User: Which surface of the target does this antibody Fv cover? The target is a HicB-like antitoxin domain-containing protein from Levilactobacillus.

Target: MAKTQIVVYPAVFIKDTETNTFTVIFPDIPSAISQADTLGMAMVNAEEVLGLMLYDEETRPVASPLKKIQEDYPRDQVQLVAVDLVKAGKMVSKPLVKKNTTIPADLAREASARGINFSAVLTNALKHELEKA

Starting design: VH: QVQLQQPGAELVKPGASVKMSCKASGYIFILYAMTWVKQRPGQGLEWIGDIYPYNIFSNYNEKFKSKATLTVDTSSSTAYMQLRSLTSEDSAVYYCARRILSWSPSRDYKEYWGQGTSVTVSS VL: DIVLTQSPVSLAVSLGQRATISCRASESLRNIGGTYMYWYQQKPGQAPKLLIYRVSNLASGIPARFSGSGSRTDFTLTIHPVEADDVATYYCQQEGPLTSTFGGGTKLEIK

Here is the predicted structure of the unmutated complex.
């Protein structure tokens, strides 16, 4: 039983100049497609979708050489993306992680009284912070 | 088991819009793209576009970019297609299908199709 | 766009014989990681049914008398032996990550 299982595939980051967004494709894994508003988030989403598509696969396609992919997409940014499939499988099975934190009591009481979902708010705030470069 | 439920028929007037549903069940909705296909009576199949539920973006056949809008509601596992500015050329059966574009033989390489929504555009 | 041309447009084959349906692509389908060519069977009033995926792989529940082959621009669906239940229209489809096209279809009849 492997404790980790790292796989690496080339990804192509295609900028859509009309929407100013990035589409990520994996030529070797056509189902692994994602999109984001910034290149940084596109790189994060690339790892996530790669893991999502591969975590439960016993066999996988052979990764193409980065140089070959760059030749096929000469105007696009091409990068290797790595993912730990064991970690990805845990994320799908238990997509939520408990984190202990401390916040001001007044804020906690008011948020609870209004029925605010703490986990949802924290998740959104973290996504925005991680989008910042 | 995997099912894609589509309404059977829509009768609409030229110039109007129609929005049709594809309600998915029996699988993890975000793991698979949803494909939309057009088939006019007695004609072949045309790819309209794909939608990816996990971060909700769509790829369209260029022919359909000004005609169709694909959306999803992940909370109800339902995909939608809206067709606008209807003409007689839009009279067709419209299928949704769970895409097999995945390289993944072990994740379920079986494709599933809705039974189609028959749209008739008449004055 | 990649155009898929099927031939013949229709064919009639005796029970127990071989049916061969061709699909030619206007460009090579050498996708990195594989060739995403599919074959479908469609009977009147029904949704298409997947027969073959990625050129030569038999879809779940499809009998082994269906087979696919080919590469680059030339692809073939073979049915042997042909049975009465095989009367249908057959379509090829190619898929890239962001685009897809279908062939025009081939009608199979029993003579």
């Amino acid at each position: 039983m492997a404790k980790t299982q790292i796989v690496v595939y080339p990804a192509v980051f295609i900028k859509d100049t009309e929407t100013n967004t990035f589409t990520v494709i994996f030529p070797d894994i056509p189902s692994a497609i994602s999109q984001a508003d910034t290149l940084g988030m596109a790189m994060v989403n690339a790892e996530e979708v790669l893991g999502l598509m591969l975590y439960d696969e016993e066999t996988r396609p052979v990764a193409s050489p980065l140089k070959k992919i760059q030749e096929d997409y000469p105007r696009d940014q091409v990068q290797l993306v790595a993912v730990d499939l064991v970690k990805a499988g845990k994320m799908v099975s238990k997509p939520l992680v408990k984190k202990n934190t401390t916040i001001p009591a007044d804020l906690a009481r008011e948020a609870s009284a209004r029925g605010i979902n703490f986990s949802a708010v924290l998740t959104n705030a973290l996504k925005h912070e991680l989008e910042k470069a | 088991q995997v099912q894609l439920q589509q309404p059977g028929a829509e009768l609409v007037k030229p110039g109007a819009s129609v929005k049709m549903s594809c309600k998915a069940s029996g699988y993890i909705f975000i793991l698979y793209a949803m494909t939309w296909v057009k088939q006019r009576p007695g004609q072949g199949l045309e790819w309209i576009g794909d939608i990816y539920p996990y971060n909700i973006f769509s790829n369209y056949n260029e022919k359909f970019k000004s005609k169709a809008t694909l959306t999803v509601d992940t909370s109800s596992s339902t995909a939608y297609m809206q067709l606008r500015s209807l003409t007689s050329e839009d009279s067709a059966v419209y299928y949704c299908a769970r895409r097999i574009l995945s390289w993944s033989p072990s994740r379920d390489y079986k494709e599933y199709w809705g039974q189609g929504t028959s749209v008739t555009v008449s004055s | 766009d990649i155009v898929l041309t099927q031939s013949p447009v229709s064919l009639a084959v005796s029970l127990g014989q071989r049916a061969t349906i061709s699909c030619r692509a206007s460009e090579s389908l050498r996708n990195i990681g594989g060739t995403y060519m599919y074959w479908y069977q469609q009977k009147p009033g029904q949704a298409p049914k997947l027969l073959i995926y990625r050129v030569s792989n038999l879809a779940s529940g499809i009998p082994a008398r269906f087979s696919g082959s080919g590469s680059r621009t030339d692809f073939t669906l073979t049915i042997h032996p042909v049975e009465a239940d095989d009367v249908a229209t057959y379509y090829c489809q190619q898929e890239g990550p962001l685009t897809s096209t279908f062939g025009g279809g081939t009608k199979l009849e029993i003579k």

Model: It covers a strand and adjoining loop around Ile33, a helix bearing Val49 and Leu52, and an acidic loop containing Asp56 and Glu57, extending to Ile25 and Asp72. All structures and binding effects here are computed, not measured. HC and LC mark the binder's heavy and light chains, each numbered sequentially rather than by an antibody scheme.

User: What does HC Y52N+Y54M+S102Q+S106T do?

Model: It is predicted to weaken binding greatly. In the starting design, HC Tyr52 and Tyr54 rest against target Ile33 and Val49, and HC Ser106 hydrogen-bonds to target Glu57. The mutant cannot be placed reliably. Losing aromatic cover over hydrophobic residues may contribute, but no change is isolated.

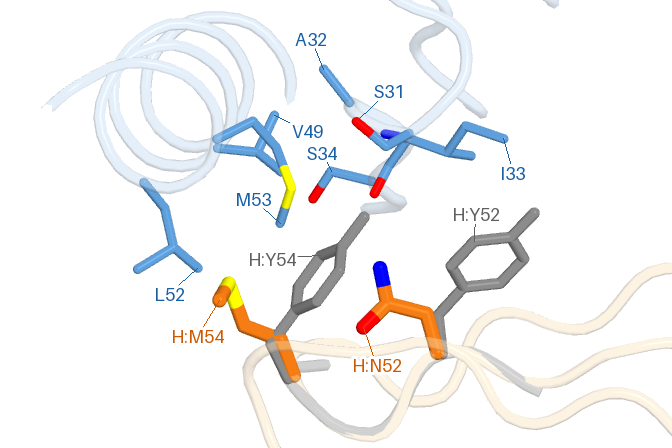
HC Y52N+Y54M overlaid on the earlier pose near target Ile33 and Val49, with old side chains gray, new ones orange and target residues blue. In every panel, a dashed line is a polar contact in that particular model; the text follows the consensus of the predictions, so the two can differ.

User: And HC Y52I+L101Y+P105S+S106D?

Model: Predicted binding is much weaker than at the start, with no dependable pose. The ring against target Ile33 goes, and aspartate replaces the serine bonded to target Glu57. Repulsion between the acids is one possible cause.

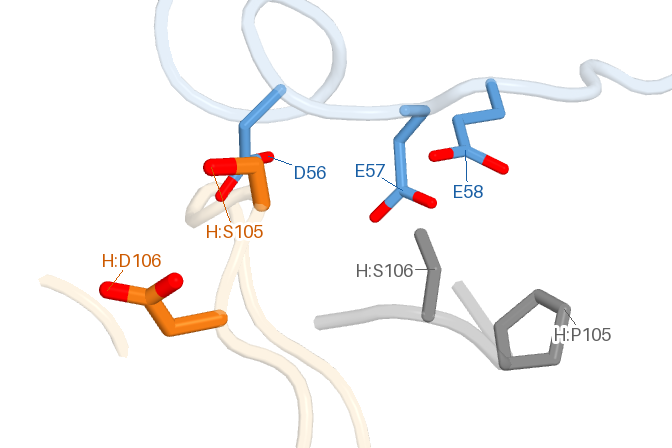
HC P105S+S106D on the earlier pose, beside target Asp56, Glu57 and Glu58.

User: What about HC N55F + LC I32P+G34L?

Model: This mutant is predicted to strengthen binding and becomes the working design. HC Asn55 hydrogen-bonds to target Ser34 and the Gln35 backbone, whereas phenylalanine lies against target Ser34, Asn45, Glu48 and Val49, plausibly burying more surface between strand and helix. LC Pro32 gives up isoleucine's broad contact and only grazes target Asp72, while LC Leu34 brushes target Pro27. The pose also shifts, taking HC Tyr54 off target Val49, so the credit belongs to the combination.

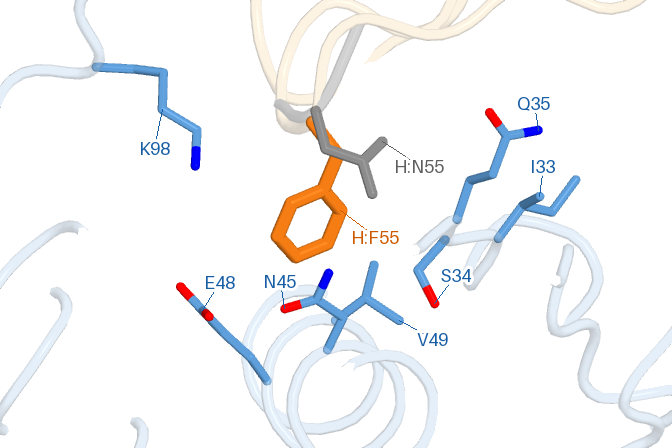
HC N55F among target Ser34, Asn45, Glu48 and Val49.

User: How does HC Y54D+S104H + LC P32H+Y36G compare?

Model: A large loss of binding is predicted, and the placement is uncertain. In the working design, HC Tyr54 hydrogen-bonds to target Glu48 and leans on target Leu52, while LC Tyr36 covers target Pro30. Both rings disappear, and aspartate could put a negative charge beside that glutamate.

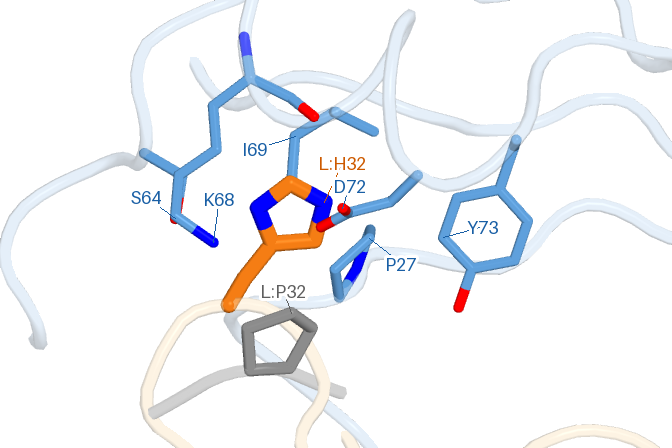
LC P32H on the earlier pose, near target Lys68, Asp72 and Tyr73.

User: What happens with HC S102G+S104D+S106Y + LC P32F?

Model: These changes are predicted to weaken binding. LC Phe32 gains contact with target Lys68 and a backbone hydrogen bond to target Asp72, but HC Gly102 and Tyr106 only skim the surface. HC Asp104 loses serine's light touch on target Glu57. An acid near the acidic loop may outweigh the gains.

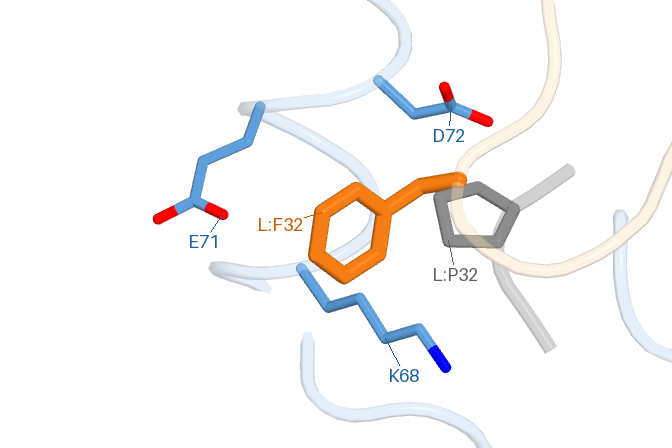
LC P32F beside target Lys68, Glu71 and Asp72.

User: And HC Y52M+P53W+I56Q+F57Y?

Model: Binding is expected to weaken sharply, and no reliable complex emerges. HC Tyr52 and Phe57 normally share target Ile33, with the phenylalanine extending along target Ser34 and Gln35. HC Pro53 and Ile56 make no lasting contact, though swapping proline for bulky tryptophan might distort the loop carrying those rings.

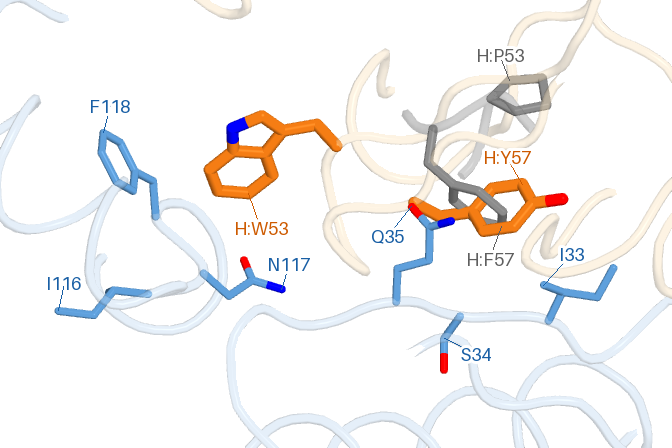
HC P53W+F57Y with target Ile33, Gln35, Asn117 and Phe118.

User: What comes of HC L31G+Y54F+I56L?

Model: It is predicted to weaken binding severely. Glycine removes HC Leu31's contact with target Leu52. HC Phe54 still reaches that leucine but lacks the hydroxyl that bonds to target Glu48, and HC residue 56 stays out of contact. The pose shifts, and either loss could matter.

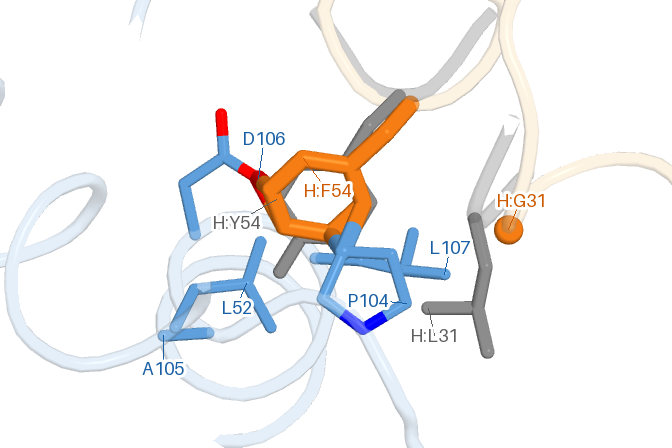
HC L31G+Y54F, with the old binder laid onto the new pose, near target Leu52, Pro104 and Leu107.

User: How about HC F55Y+L101Y+W103F + LC P32E?

Model: The prediction is far weaker binding, without a trustworthy pose. In the working design, HC Trp103 nestles against target Leu54, Glu57, Arg60 and Pro61, a space phenylalanine may fill poorly. HC Phe55 and Leu101, the latter against target Ser31, both grow, and LC Glu32 might repel target Asp72. These effects cannot be separated.

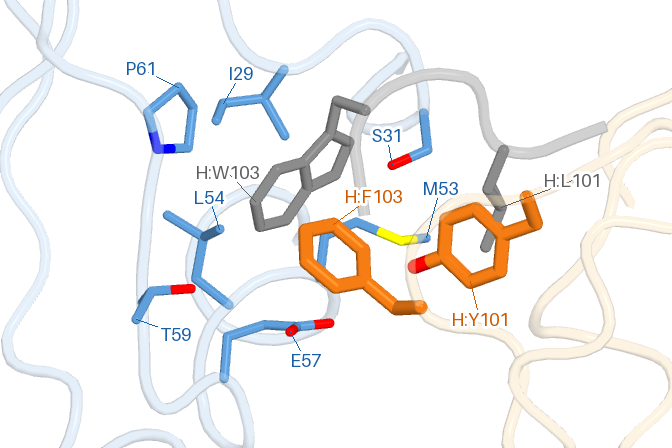
HC L101Y+W103F on the earlier pose, near target Ser31, Leu54, Glu57 and Pro61.

User: What does HC R99Y + LC P32F+L98Y give?

Model: Modelled binding weakens greatly. LC Phe32 spreads over target Pro27, Lys68, Ile69, Asp72 and Tyr73, and LC Tyr98 keeps leucine's contact with target Thr23 while adding Ile14. HC residue 99 loses only a glancing touch on target Ile33. The contacts do not explain this outcome.

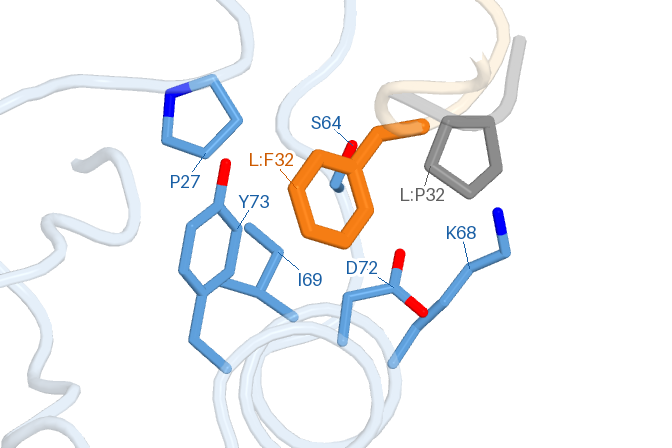
LC P32F among target Pro27, Lys68, Ile69, Asp72 and Tyr73.

User: And HC I30L+Y52E+S102N?

Model: This set is predicted to weaken binding steeply, leaving the pose unresolved. Of the replaced residues, only HC Tyr52 steadily touches the target. Charged glutamate is probably a poor partner for target Ile33, although the other changes could act indirectly.

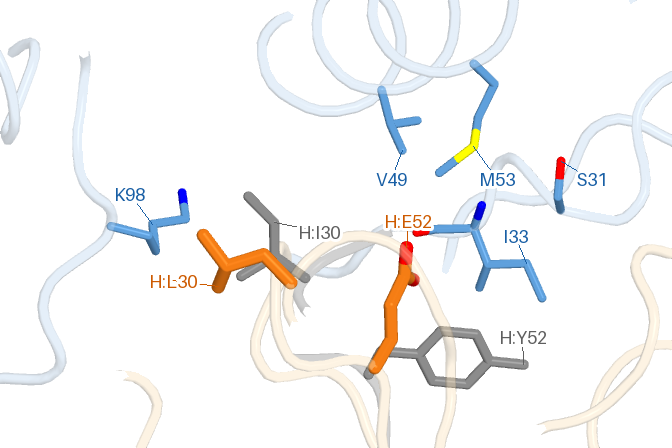
HC I30L+Y52E on the earlier pose, near target Ile33, Val49 and Met53.

User: What about HC R99Q+R107K+Y109Q + LC N31P?

Model: Stronger binding is predicted, making this the working design. HC Lys107 keeps arginine's salt bridges to target Asp56 and Glu57. Neither new glutamine holds a contact, and LC Pro31 just reaches target Asp72. HC Trp103 meanwhile trades target Arg60 for Met53. The benefit may come from how the loops settle, since direct contacts at the changed positions differ little.

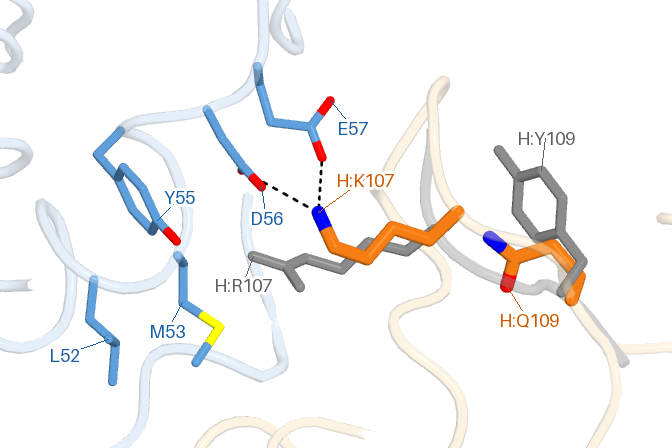
HC R107K+Y109Q with target Met53, Asp56 and Glu57.

User: How does HC F57D + LC P32V+G33H fare?

Model: It is predicted to weaken binding drastically, and its position on the target is unclear. Aspartate probably cannot replace HC Phe57's flat face along target Ile33, Ser34 and Gln35. The mutant also replaces LC Pro32, which now sits against target Asp72 and makes a backbone hydrogen bond to target Tyr73.

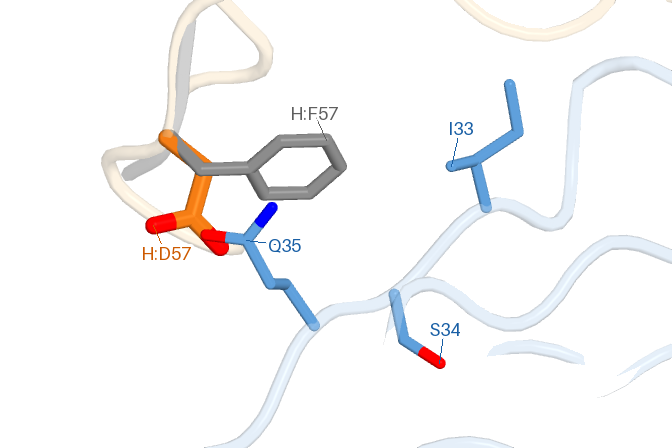
HC F57D on the earlier pose, beside target Ile33, Ser34 and Gln35.

User: And HC Y52I+F55Q + LC P32R+L98I?

Model: Weaker binding is expected. HC Ile52 scarcely reaches target Ile33, and LC Arg32 loses proline's contacts, though LC Ile98 sits more firmly on target Thr23. HC Gln55 hydrogen-bonds to target Glu48 and the Asn45 backbone, while HC Tyr54 leaves that glutamate for target Ile33 and Val49. The new polar bonds seem not to repay the losses.

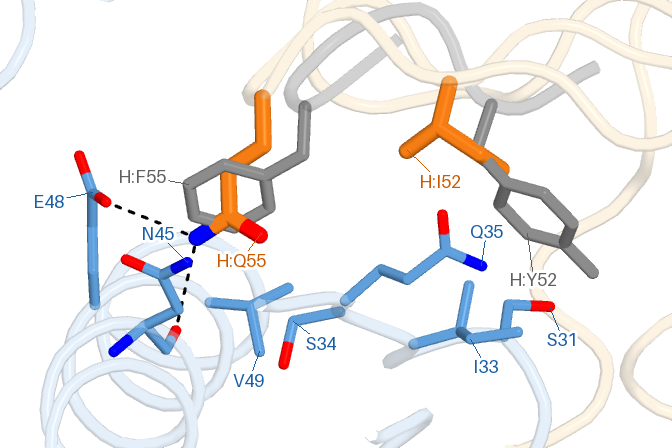
HC Y52I+F55Q near target Ile33, Asn45 and Glu48.

User: What happens with HC K107R + LC P31N+P32I+L34G?

Model: Predicted binding is essentially unchanged, so the working design stays. HC Arg107 forms the same salt bridges as lysine. LC Gly34 loses leucine's contacts with target Ile25, Pro27 and Tyr73, while LC Ile32 meets target Ile69 and Asp72, and LC Tyr36 regains target Pro30. These changes all restore starting residues, suggesting that the remaining HC N55F+R99Q+Y109Q together suffice for the computed gain.

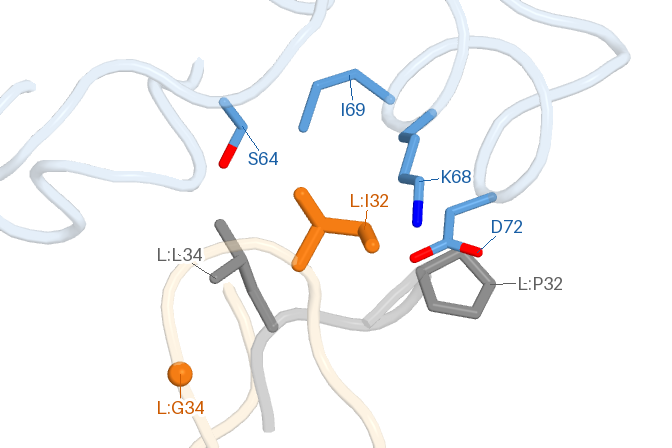
LC P32I+L34G, with the old binder laid onto the new pose, near target Lys68, Ile69 and Asp72.

User: Which design is best overall?

Model: The one carrying HC N55F+R99Q+R107K+Y109Q + LC N31P+I32P+G34L. It has a confidently modelled interface and is predicted to bind far more strongly than the start.

Final design: VH: QVQLQQPGAELVKPGASVKMSCKASGYIFILYAMTWVKQRPGQGLEWIGDIYPYFIFSNYNEKFKSKATLTVDTSSSTAYMQLRSLTSEDSAVYYCARQILSWSPSKDQKEYWGQGTSVTVSS VL: DIVLTQSPVSLAVSLGQRATISCRASESLRPPGLTYMYWYQQKPGQAPKLLIYRVSNLASGIPARFSGSGSRTDFTLTIHPVEADDVATYYCQQEGPLTSTFGGGTKLEIK

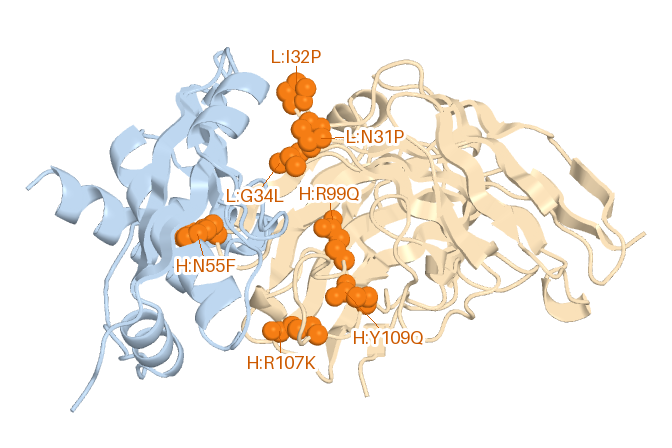
The whole final complex, target pale blue and binder pale orange, with side chains that differ from the start as orange spheres.

User: What does this target want from a binder?

Model: The predictions favor aromatic cover across its strand and helix: HC Tyr52 and Phe57 on target Ile33, HC Phe55 between target Ser34 and Asn45, and HC Tyr54 bonding to target Glu48 while joining HC Leu31 on target Leu52. They also favor bulky HC Trp103 near target Met53, Leu54 and Pro61. The acidic loop suits small hydrogen-bond donors at HC 104 and 106, with lysine or arginine at HC 107. Glutamines at HC 99 and 109 accompany the gain without steady contacts.

LC Pro97 rests on target Ile25, while LC 31, 32 and 34 serve about equally in their starting and final combinations. Because changes come in groups, individual preferences remain inferences. Still, the predictions argue against stripping away the heavy chain's contacting rings, placing acids near target Glu48 or Glu57, and assuming that more contact means a better design.